# Designing an antibody Fv against a bacterial ferredoxin

Target ferredoxin: MANKAEKWADNAPGKFYIDMNCDNCGLCITEAPDNIREGEDHSYIFKQPANDAELQAMRNAMDSCPTESIGDDGE

Starting Fv: VH: EVQLVQSGGGLVKPGGSLRLSCAASGITLSRNSMSWVRQAPGKGLEWVSVIKKTGSTYYADSVKGRFTISRDNSKNTLYLQMNSLRAEDTAVYYCARMGVGSRKKEPNGYWGQGTLVTVSS VL: DIQMTQSPSSLSASVGDRVTITCRASQSVLYFLNWYQQKPGKAPKLLIYAADRLQSGVPSRFSGSGSETEFTLTISSLHPDDFATYYCQQGLGKYPITFGQGTKVEIK

Here is the predicted structure of the unmutated complex.
């Protein structure tokens, strides 16, 4: 499970976050391109989901993350 | 120490039902993705189902519509409800936290001891 | 679905031999590839994760290599304890999760 205490600071504030276990593999960006962006050594959430399609994409990204580095308990 | 202790297997006739149980200690099932993996006698490992920490569930095509994975968070117990059983469902069933390791993190994988399900007339 | 194909299906070897097992994925799994050892009547035991990382407690004679679609498990000098069946498993997080068909390593 992703750890709220280890979330990267460059995540946009909100429910969803990416934690320090992220390997920057890029799969989450493929799932949620409107919300997740590649950084230098990790992915980060640049925009919280704004509609049902983005929310579903974020859930898909959480489910498929190889390192389980995406959490939804960020608030 | 993490332990996954399985129960609920046995002999059942085709078309019957069984519920497998996997009681966990040392980990919280609601915070982990948990899988069932089976192995028919003399055969390889076959993934059966997963329940993600989000609550999302996924199934192998061979069991979809017949098997249901679930968990009871108050009992910290994983279940596999198996309905409409067929001879080809005969296998040892493992519950597992398989985890996915990265170059930064060991997977923290744990497996139960296995439970035999035999589907025979 | 991502199909995992191991070769060989079985092999006979002597204590001290170098053993190499290969695993091919039908599409890229990046480096998210695990290797398991299984002995009769036991649950699988993780040996290698992330293609080339050794699980804690696993002897250093085991090593993994490869990426994308081609992976190798090597046992540098076979011990009596290493006679078992070995499985690769894609860990990409895409369902269904799939295993190779297994490679049985037997004593010659």
């Amino acid at each position: 499970m992703a750890n709220k205490a280890e979330k990267w600071a460059d995540n946009a504030p909100g429910k969803f976050y990416i934690d320090m276990n992220c390997d920057n593999c890029g799969l989450c960006i493929t799932e949620a391109p409107d919300n997740i962006r590649e950084g230098e050594d990790h992915s980060y959430i640049f925009k919280q989901p704004a509609n049902d399609a983005e929310l579903q994409a974020m859930r898909n990204a959480m489910d498929s993350c190889p390192t389980e580095s995406i959490g939804d308990d960020g608030e | 120490e993490v332990q996954l202790v399985q129960s609920g297997g046995g002999l059942v006739k085709p078309g019957g039902s069984l519920r497998l149980s996997c009681a966990a200690s040392g980990i919280t099932l609601s915070r982990n993705s948990m899988s069932w993996v089976r192995q028919a006698p003399g055969k390889g490992l076959e993934w059966v189902s997963v329940i993600k920490k989000t609550g999302s569930t996924y199934y192998a095509d061979s069991v979809k519509g017949r098997f249901t994975i679930s968990r009871d968070n108050s009992k910290n117990t994983l279940y596999l409800q198996m309905n409409s059983l067929r001879a080809e469902d005969t296998a040892v069933y493992y519950c597992a936290r398989m985890g996915v390791g990265s170059r930064k993190k060991e997977p923290n994988g744990y497996w139960g001891q296995g439970t035999l399900v035999t589907v025979s007339s | 679905d991502i199909q995992m194909t191991q070769s060989p299906s079985s092999l006979s070897a002597s204590v001290g031999d170098r053993v190499t097992i290969t695993c091919r994925a039908s599409q890229s799994v990046l480096y998210f590839l695990n290797w398991y050892q299984q002995k009769p009547g036991k649950a699988p035991k993780l040996l290698i994760y992330a293609a080339d990382r050794l699980q804690s407690g696993v002897p250093s004679r085991f090593s993994g290599s490869g990426s994308e679609t081609e992976f190798t498990l090597t046992i540098s000098s076979l011990h009596p304890d290493d006679f078992a069946t070995y499985y690769c498993q894609q860990g990409l997080g895409k369902y269904p999760i799939t295993f190779g068909q297994g490679t049985k390593v037997e004593i010659k």

The site combines a helical stretch around Asp63, loops carrying Asn21, Asp23, Pro66 and Glu68, and the N-terminal Met1. Binder residues take the prefix H: (heavy) or L: (light), numbered sequentially along each chain; target residues have no prefix. All structures and binding outcomes here are computed, not measured.

## H:Lysine 53 to arginine, H:lysine 105 to arginine, L:tyrosine 31 to histidine

Carrying these changes, the binder is predicted to bind better, and it becomes the working design. In CDR-H2, H:Lys53 only grazes the target, whereas arginine forms salt bridges with Asp72 and Asp73. In CDR-H3, H:Arg105 keeps the packing on Asn21 and adds salt bridges to Glu6 and Asp19. L:His31, in CDR-L1, preserves tyrosine's hydrogen bond to Asp23. Arginine's reach and broad charged group plausibly suit these carboxylates, though no change is tested alone.

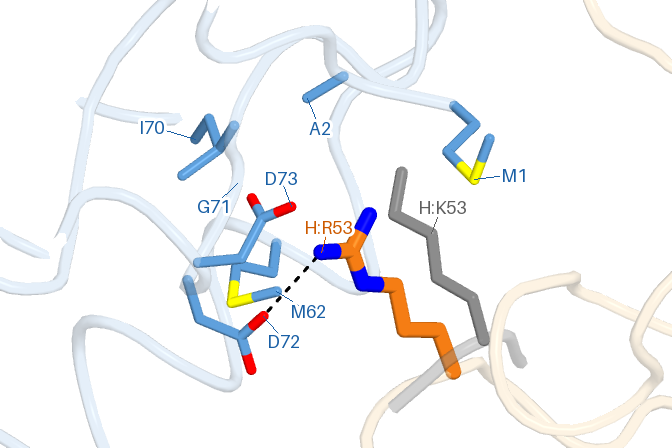
H:Lysine 53 to arginine near Asp72 and Asp73, with the old side chain gray, the new one orange and target residues blue. These views use one predicted model apiece and draw its polar contacts as dashes; the discussion ignores those that don't recur across predictions.

## H:Arginine 103 to tyrosine, L:phenylalanine 32 to arginine

Relative to the working design, this pair greatly weakens the predicted association, and no reliable pose emerges. H:Arg103 in CDR-H3 only brushes Asp23, but L:Phe32 in CDR-L1 rests on Cys25, Pro66 and Thr67. Putting a charge on that largely nonpolar patch may be the costlier change.

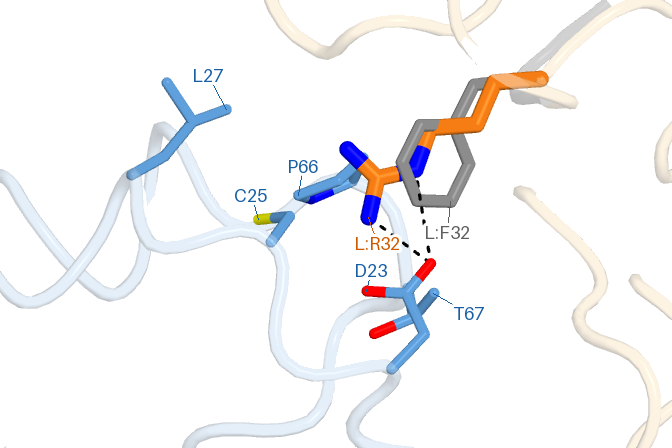
L:Phenylalanine 32 to arginine, with Cys25, Pro66 and Thr67.

## L:Phenylalanine 32 to tryptophan, L:leucine 92 to tyrosine, L:glycine 93 to asparagine

These substitutions sharply reduce predicted affinity, leaving the binder's placement uncertain. In the working design's CDR-L3, L:Leu92 lies against Leu27 and L:Gly93 skims Asp63 and Ser64. All the new side chains are larger, so together they may crowd the patch around L:Phe32.

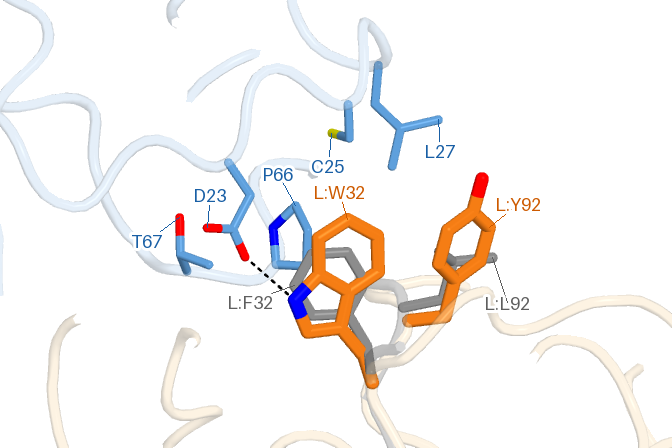
L:Phenylalanine 32 to tryptophan and L:leucine 92 to tyrosine, with Cys25, Leu27 and Pro66.

## H:Lysine 104 to leucine, L:leucine 30 to phenylalanine, L:leucine 92 to phenylalanine

These changes loosen the modelled grip severely, and the complex cannot be placed with confidence. They remove a CDR-H3 charge near Trp8 and Cys22, and put rings where leucines graze Cys25 (from CDR-L1) and meet Leu27. Lost charge or added bulk could be responsible.

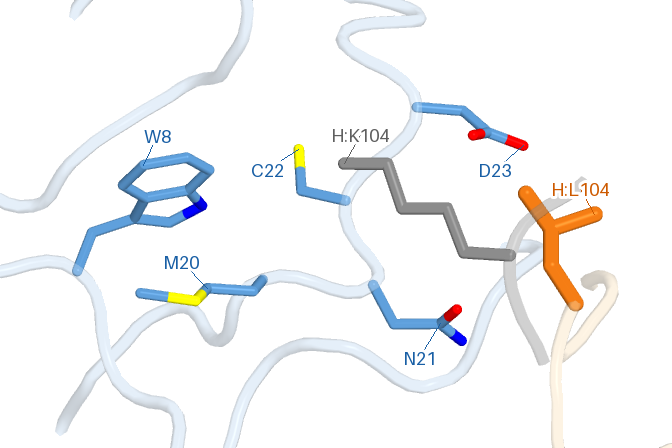
H:Lysine 104 to leucine, laid onto the earlier design's pose, with Trp8, Met20, Asn21 and Cys22.

## H:Arginine 53 to phenylalanine, H:serine 102 to tyrosine

With these changes, the predicted verdict is about the same, and the working design stands. H:Phe53 trades the Asp72 and Asp73 salt bridges for packing on Met1 and Glu68. In CDR-H3, H:Tyr102 gives up serine's hydrogen bond to Asn21. The pose shifts, and new contacts, including a salt bridge from H:Arg103 to Asp19, may offset the losses.

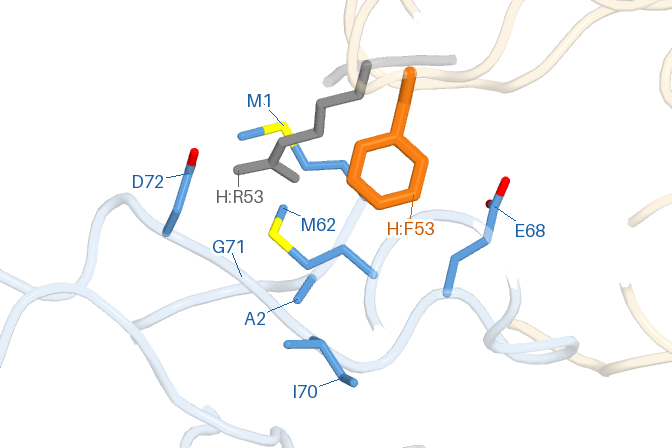
H:Arginine 53 to phenylalanine, with Met1, Glu68 and Asp72.

## H:Threonine 54 to isoleucine, H:tyrosine 58 to histidine, L:leucine 92 to proline

Carrying these changes, the binder is impaired in predicted binding. In CDR-H2, H:Ile54 extends the packing to Arg59 but lacks threonine's hydroxyl for bonding to Asp63, while H:His58 keeps its own bond to that aspartate. L:Pro92 leaves Leu27. The extra nonpolar contact apparently does not repay these losses.

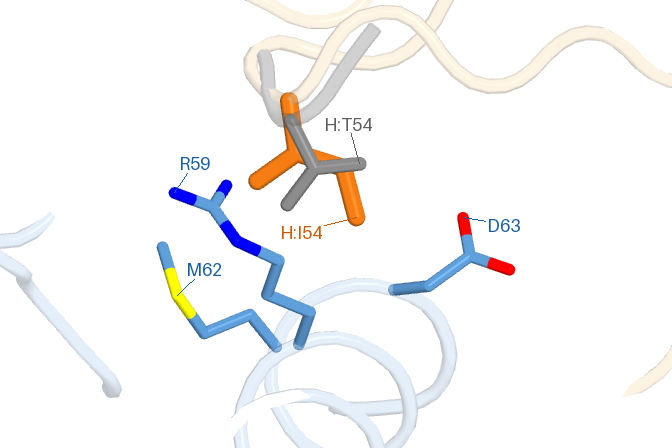
H:Threonine 54 to isoleucine, with Arg59, Met62 and Asp63.

## H:Arginine 53 to lysine, L:phenylalanine 32 to asparagine

Against the working design, this pair weakens the computed association drastically and yields no dependable pose. It removes the arginine bridging Asp72 and Asp73 and the ring covering Pro66. The starting design docks with H:Lys53, so suspicion falls mainly on the small, polar L:Asn32.

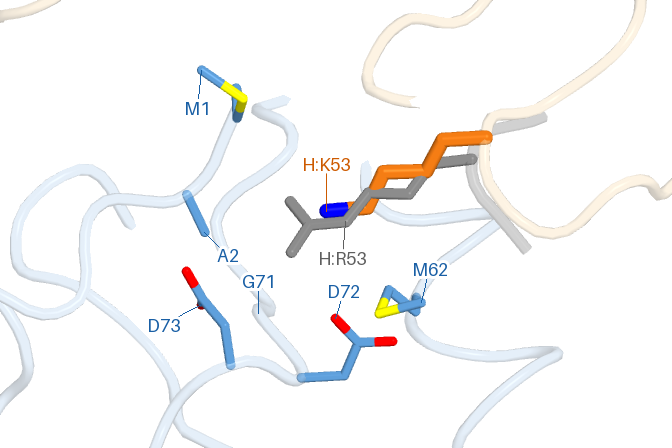
H:Arginine 53 to lysine, with Asp72 and Asp73.

## H:Arginine 103 to histidine, H:arginine 105 to histidine

The double substitution reduces predicted affinity, and the pose becomes uncertain. Histidine is shorter and mostly neutral, so it probably cannot replace H:Arg105's salt bridges to Glu6 and Asp19, or H:Arg103's charge near Asp23.

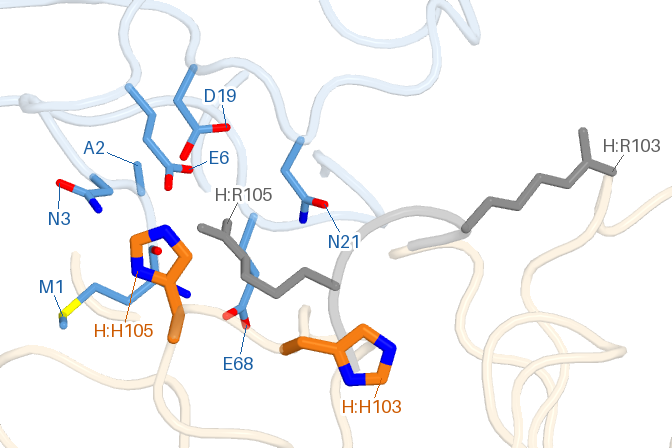
H:Arginine 103 and H:arginine 105 to histidine, laid onto the earlier design's pose, with Glu6, Asp19 and Asn21.

## H:Arginine 31 to proline

This change tightens the predicted grip and enters the working design. Both side chains pack on Met1 from CDR-H1, so the charge seems dispensable. Elsewhere, H:Arg53 gains Met62, and H:Arg103 forms a salt bridge and hydrogen bond with Asp23. Proline may help indirectly by stiffening its loop.

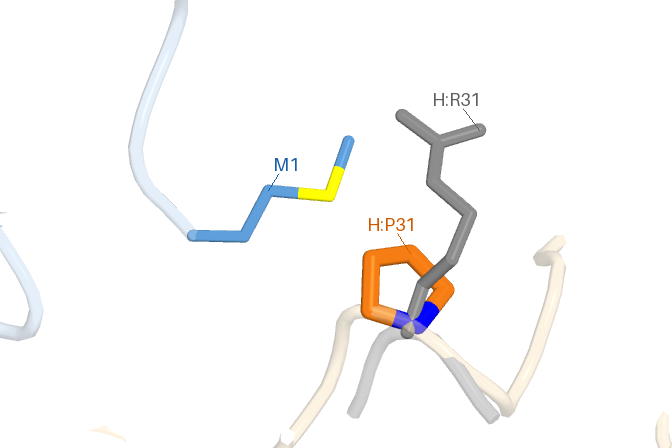
H:Arginine 31 to proline, with Met1.

## H:Asparagine 32 to phenylalanine, H:tyrosine 58 to arginine

If this pair is introduced, the predicted verdict is a large impairment. In CDR-H1, H:Phe32 packs on Met1, which asparagine hardly reaches. H:Arg58 loses tyrosine's hydrogen bond and packing with Asp63, despite its complementary charge, and L:Tyr95 loses its bond to the Asp63 backbone. A charge beside H:Lys52 may unsettle this region, or the new ring may fit poorly.

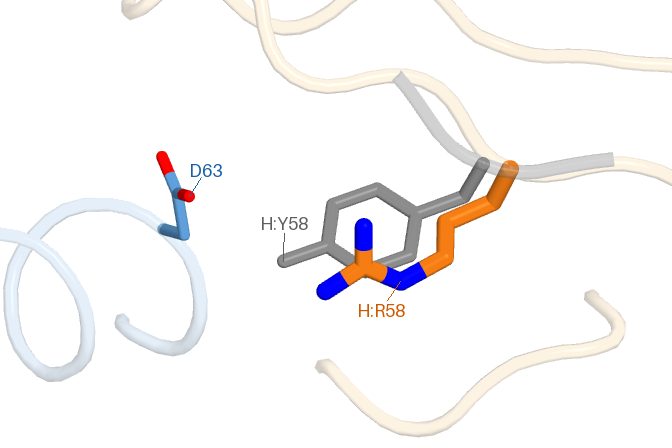
H:Tyrosine 58 to arginine, with Asp63.

## H:Asparagine 32 to leucine, H:proline 107 to glycine, H:glycine 109 to asparagine, L:tyrosine 95 to proline

Carrying these changes, the binder improves in predicted binding, and all are kept. H:Leu32 gives Met1 a nonpolar partner. The CDR-H3 positions H:107 and H:109 make no stable target contact before or after. In CDR-L3, L:Pro95 drops tyrosine's bond to the Asp63 backbone, and L:Leu92 leaves Leu27. Contacts alone hardly explain the gain; loop shape may contribute.

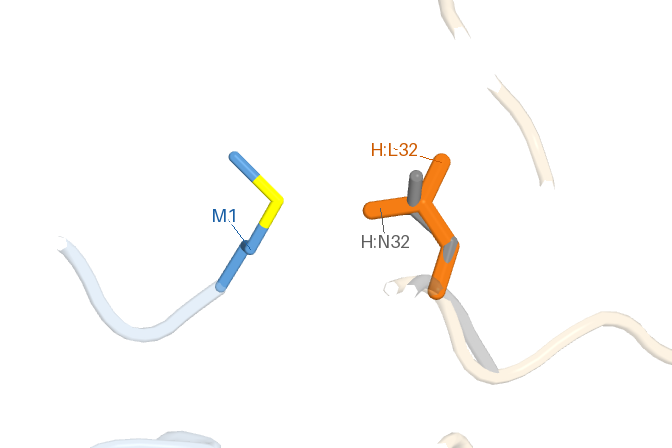
H:Asparagine 32 to leucine, with Met1.

## L:Glycine 93 to asparagine

Relative to the working design, this change leaves the predicted association about level and is not kept. Asparagine packs on Leu27 and Pro66, where glycine offers little, but H:Ser102 loses a hydrogen bond to Asn21 and L:Phe32 loses Thr67. Its tolerance here suggests that the accompanying aromatic changes caused the earlier setback, although the background differs.

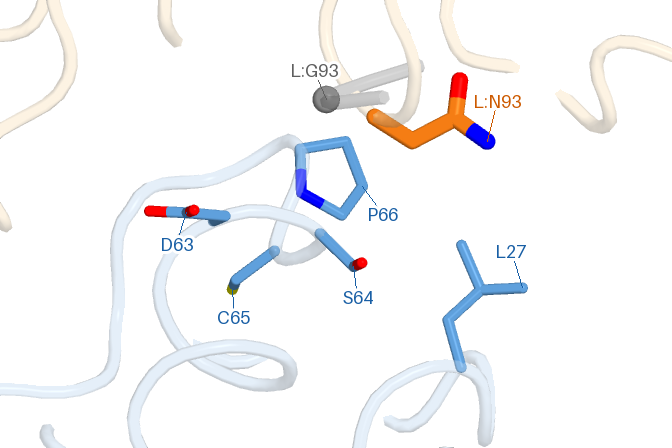
L:Glycine 93 to asparagine, with Leu27 and Pro66.

## H:Serine 102 to histidine

This substitution lowers predicted affinity. Histidine still bonds to the Asn21 backbone and reaches Asp23, but loses the Asn21 side-chain bond and the Thr67 packing. H:Arg103 and H:Lys104 also lose hydrogen bonds to Asp23, Cys22 and Asp41, suggesting that the ring displaces CDR-H3.

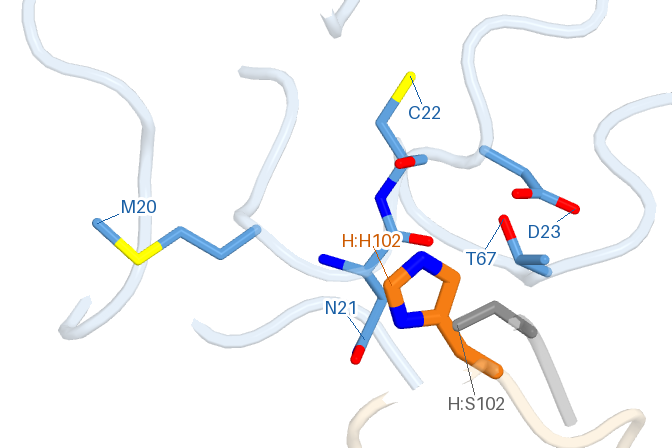
H:Serine 102 to histidine, with Asn21, Asp23 and Thr67.

## H:Tyrosine 58 to tryptophan, H:methionine 98 to leucine

These changes firm up the modelled grip and are carried forward. H:Trp58 gives up tyrosine's contacts with Asp63, and neither it nor H:Leu98 in CDR-H3 steadily touches the target. H:Val100 gains packing on Glu68, while H:Ser102 loses a bond to Asn21. The contacts leave the gain unexplained, but the H:58 hydrogen bond is evidently expendable.

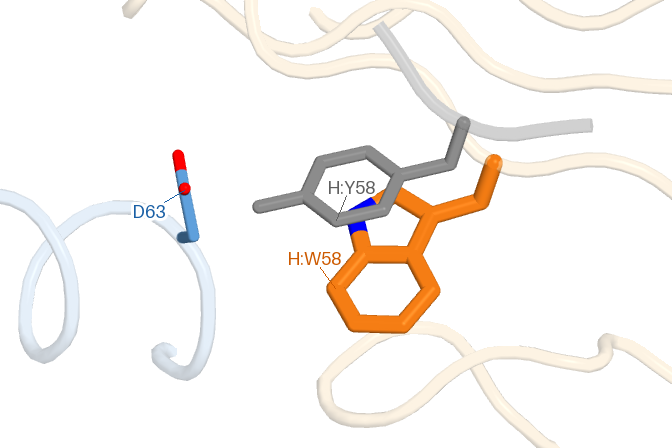
H:Tyrosine 58 to tryptophan, with Asp63.

## H:Lysine 52 to phenylalanine

If this CDR-H2 change is introduced, predicted binding is heavily impaired. Phenylalanine still packs on Asp63 but cannot donate lysine's hydrogen bond to its backbone. H:Arg53 also loses Asp73, H:Thr54 loses Met62, and H:Val100 loses Glu68. A positively charged donor appears to anchor this loop against the acidic surface.

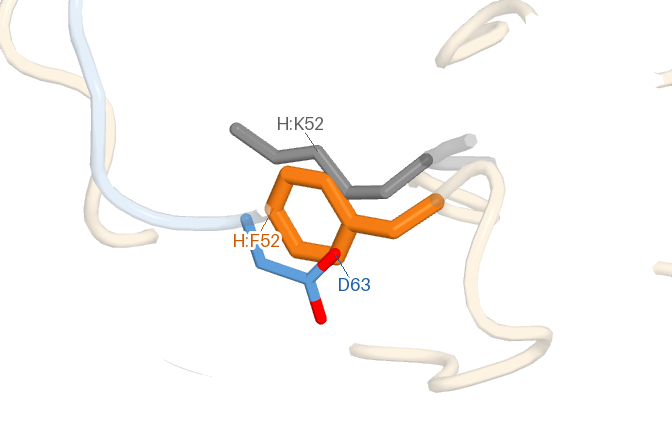
H:Lysine 52 to phenylalanine, with Asp63.

## What this target wants from a binder

The best design is the one completed by H:Trp58 and H:Leu98. It is predicted to bind far better than the start, with a confidently modelled interface.

Final Fv: VH: EVQLVQSGGGLVKPGGSLRLSCAASGITLSPLSMSWVRQAPGKGLEWVSVIKRTGSTWYADSVKGRFTISRDNSKNTLYLQMNSLRAEDTAVYYCARLGVGSRKREGNNYWGQGTLVTVSS VL: DIQMTQSPSSLSASVGDRVTITCRASQSVLHFLNWYQQKPGKAPKLLIYAADRLQSGVPSRFSGSGSETEFTLTISSLHPDDFATYYCQQGLGKPPITFGQGTKVEIK

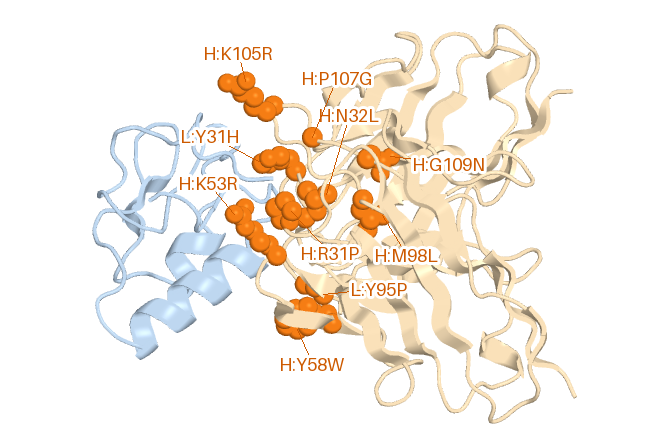
The whole final complex, with the target pale blue, the binder pale orange and side chains that differ from the start as orange spheres.

The predictions favor positive charges and hydrogen-bond donors facing the acidic residues. H:Lys52, H:Thr54 and H:Ser56 surround Asp63, while H:Ser33 and H:Arg97 hold Glu68. H:Arg53 pairs with Asp72 and Asp73, although a phenylalanine variant holds level in a shifted pose. H:Arg105 reaches Glu6, H:Arg103 and L:His31 meet Asp23, and H:Lys104 bonds to the Cys22 and Asp41 backbones. Serine is preferred to histidine at H:102, beside Asn21.

They also favor moderately sized nonpolar side chains on the uncharged patches: H:Pro31 and H:Leu32 on Met1, L:Phe32 on Cys25, Pro66 and Thr67, and L:Leu92 on Pro66.

The clearest things to avoid, from single changes, are phenylalanine at H:52 and histidine at H:102. The predictions also disfavor replacing L:Phe32 or L:Leu92, removing the charges at H:103 to H:105, isoleucine at H:54 and arginine at H:58, though those warnings rest on combined changes.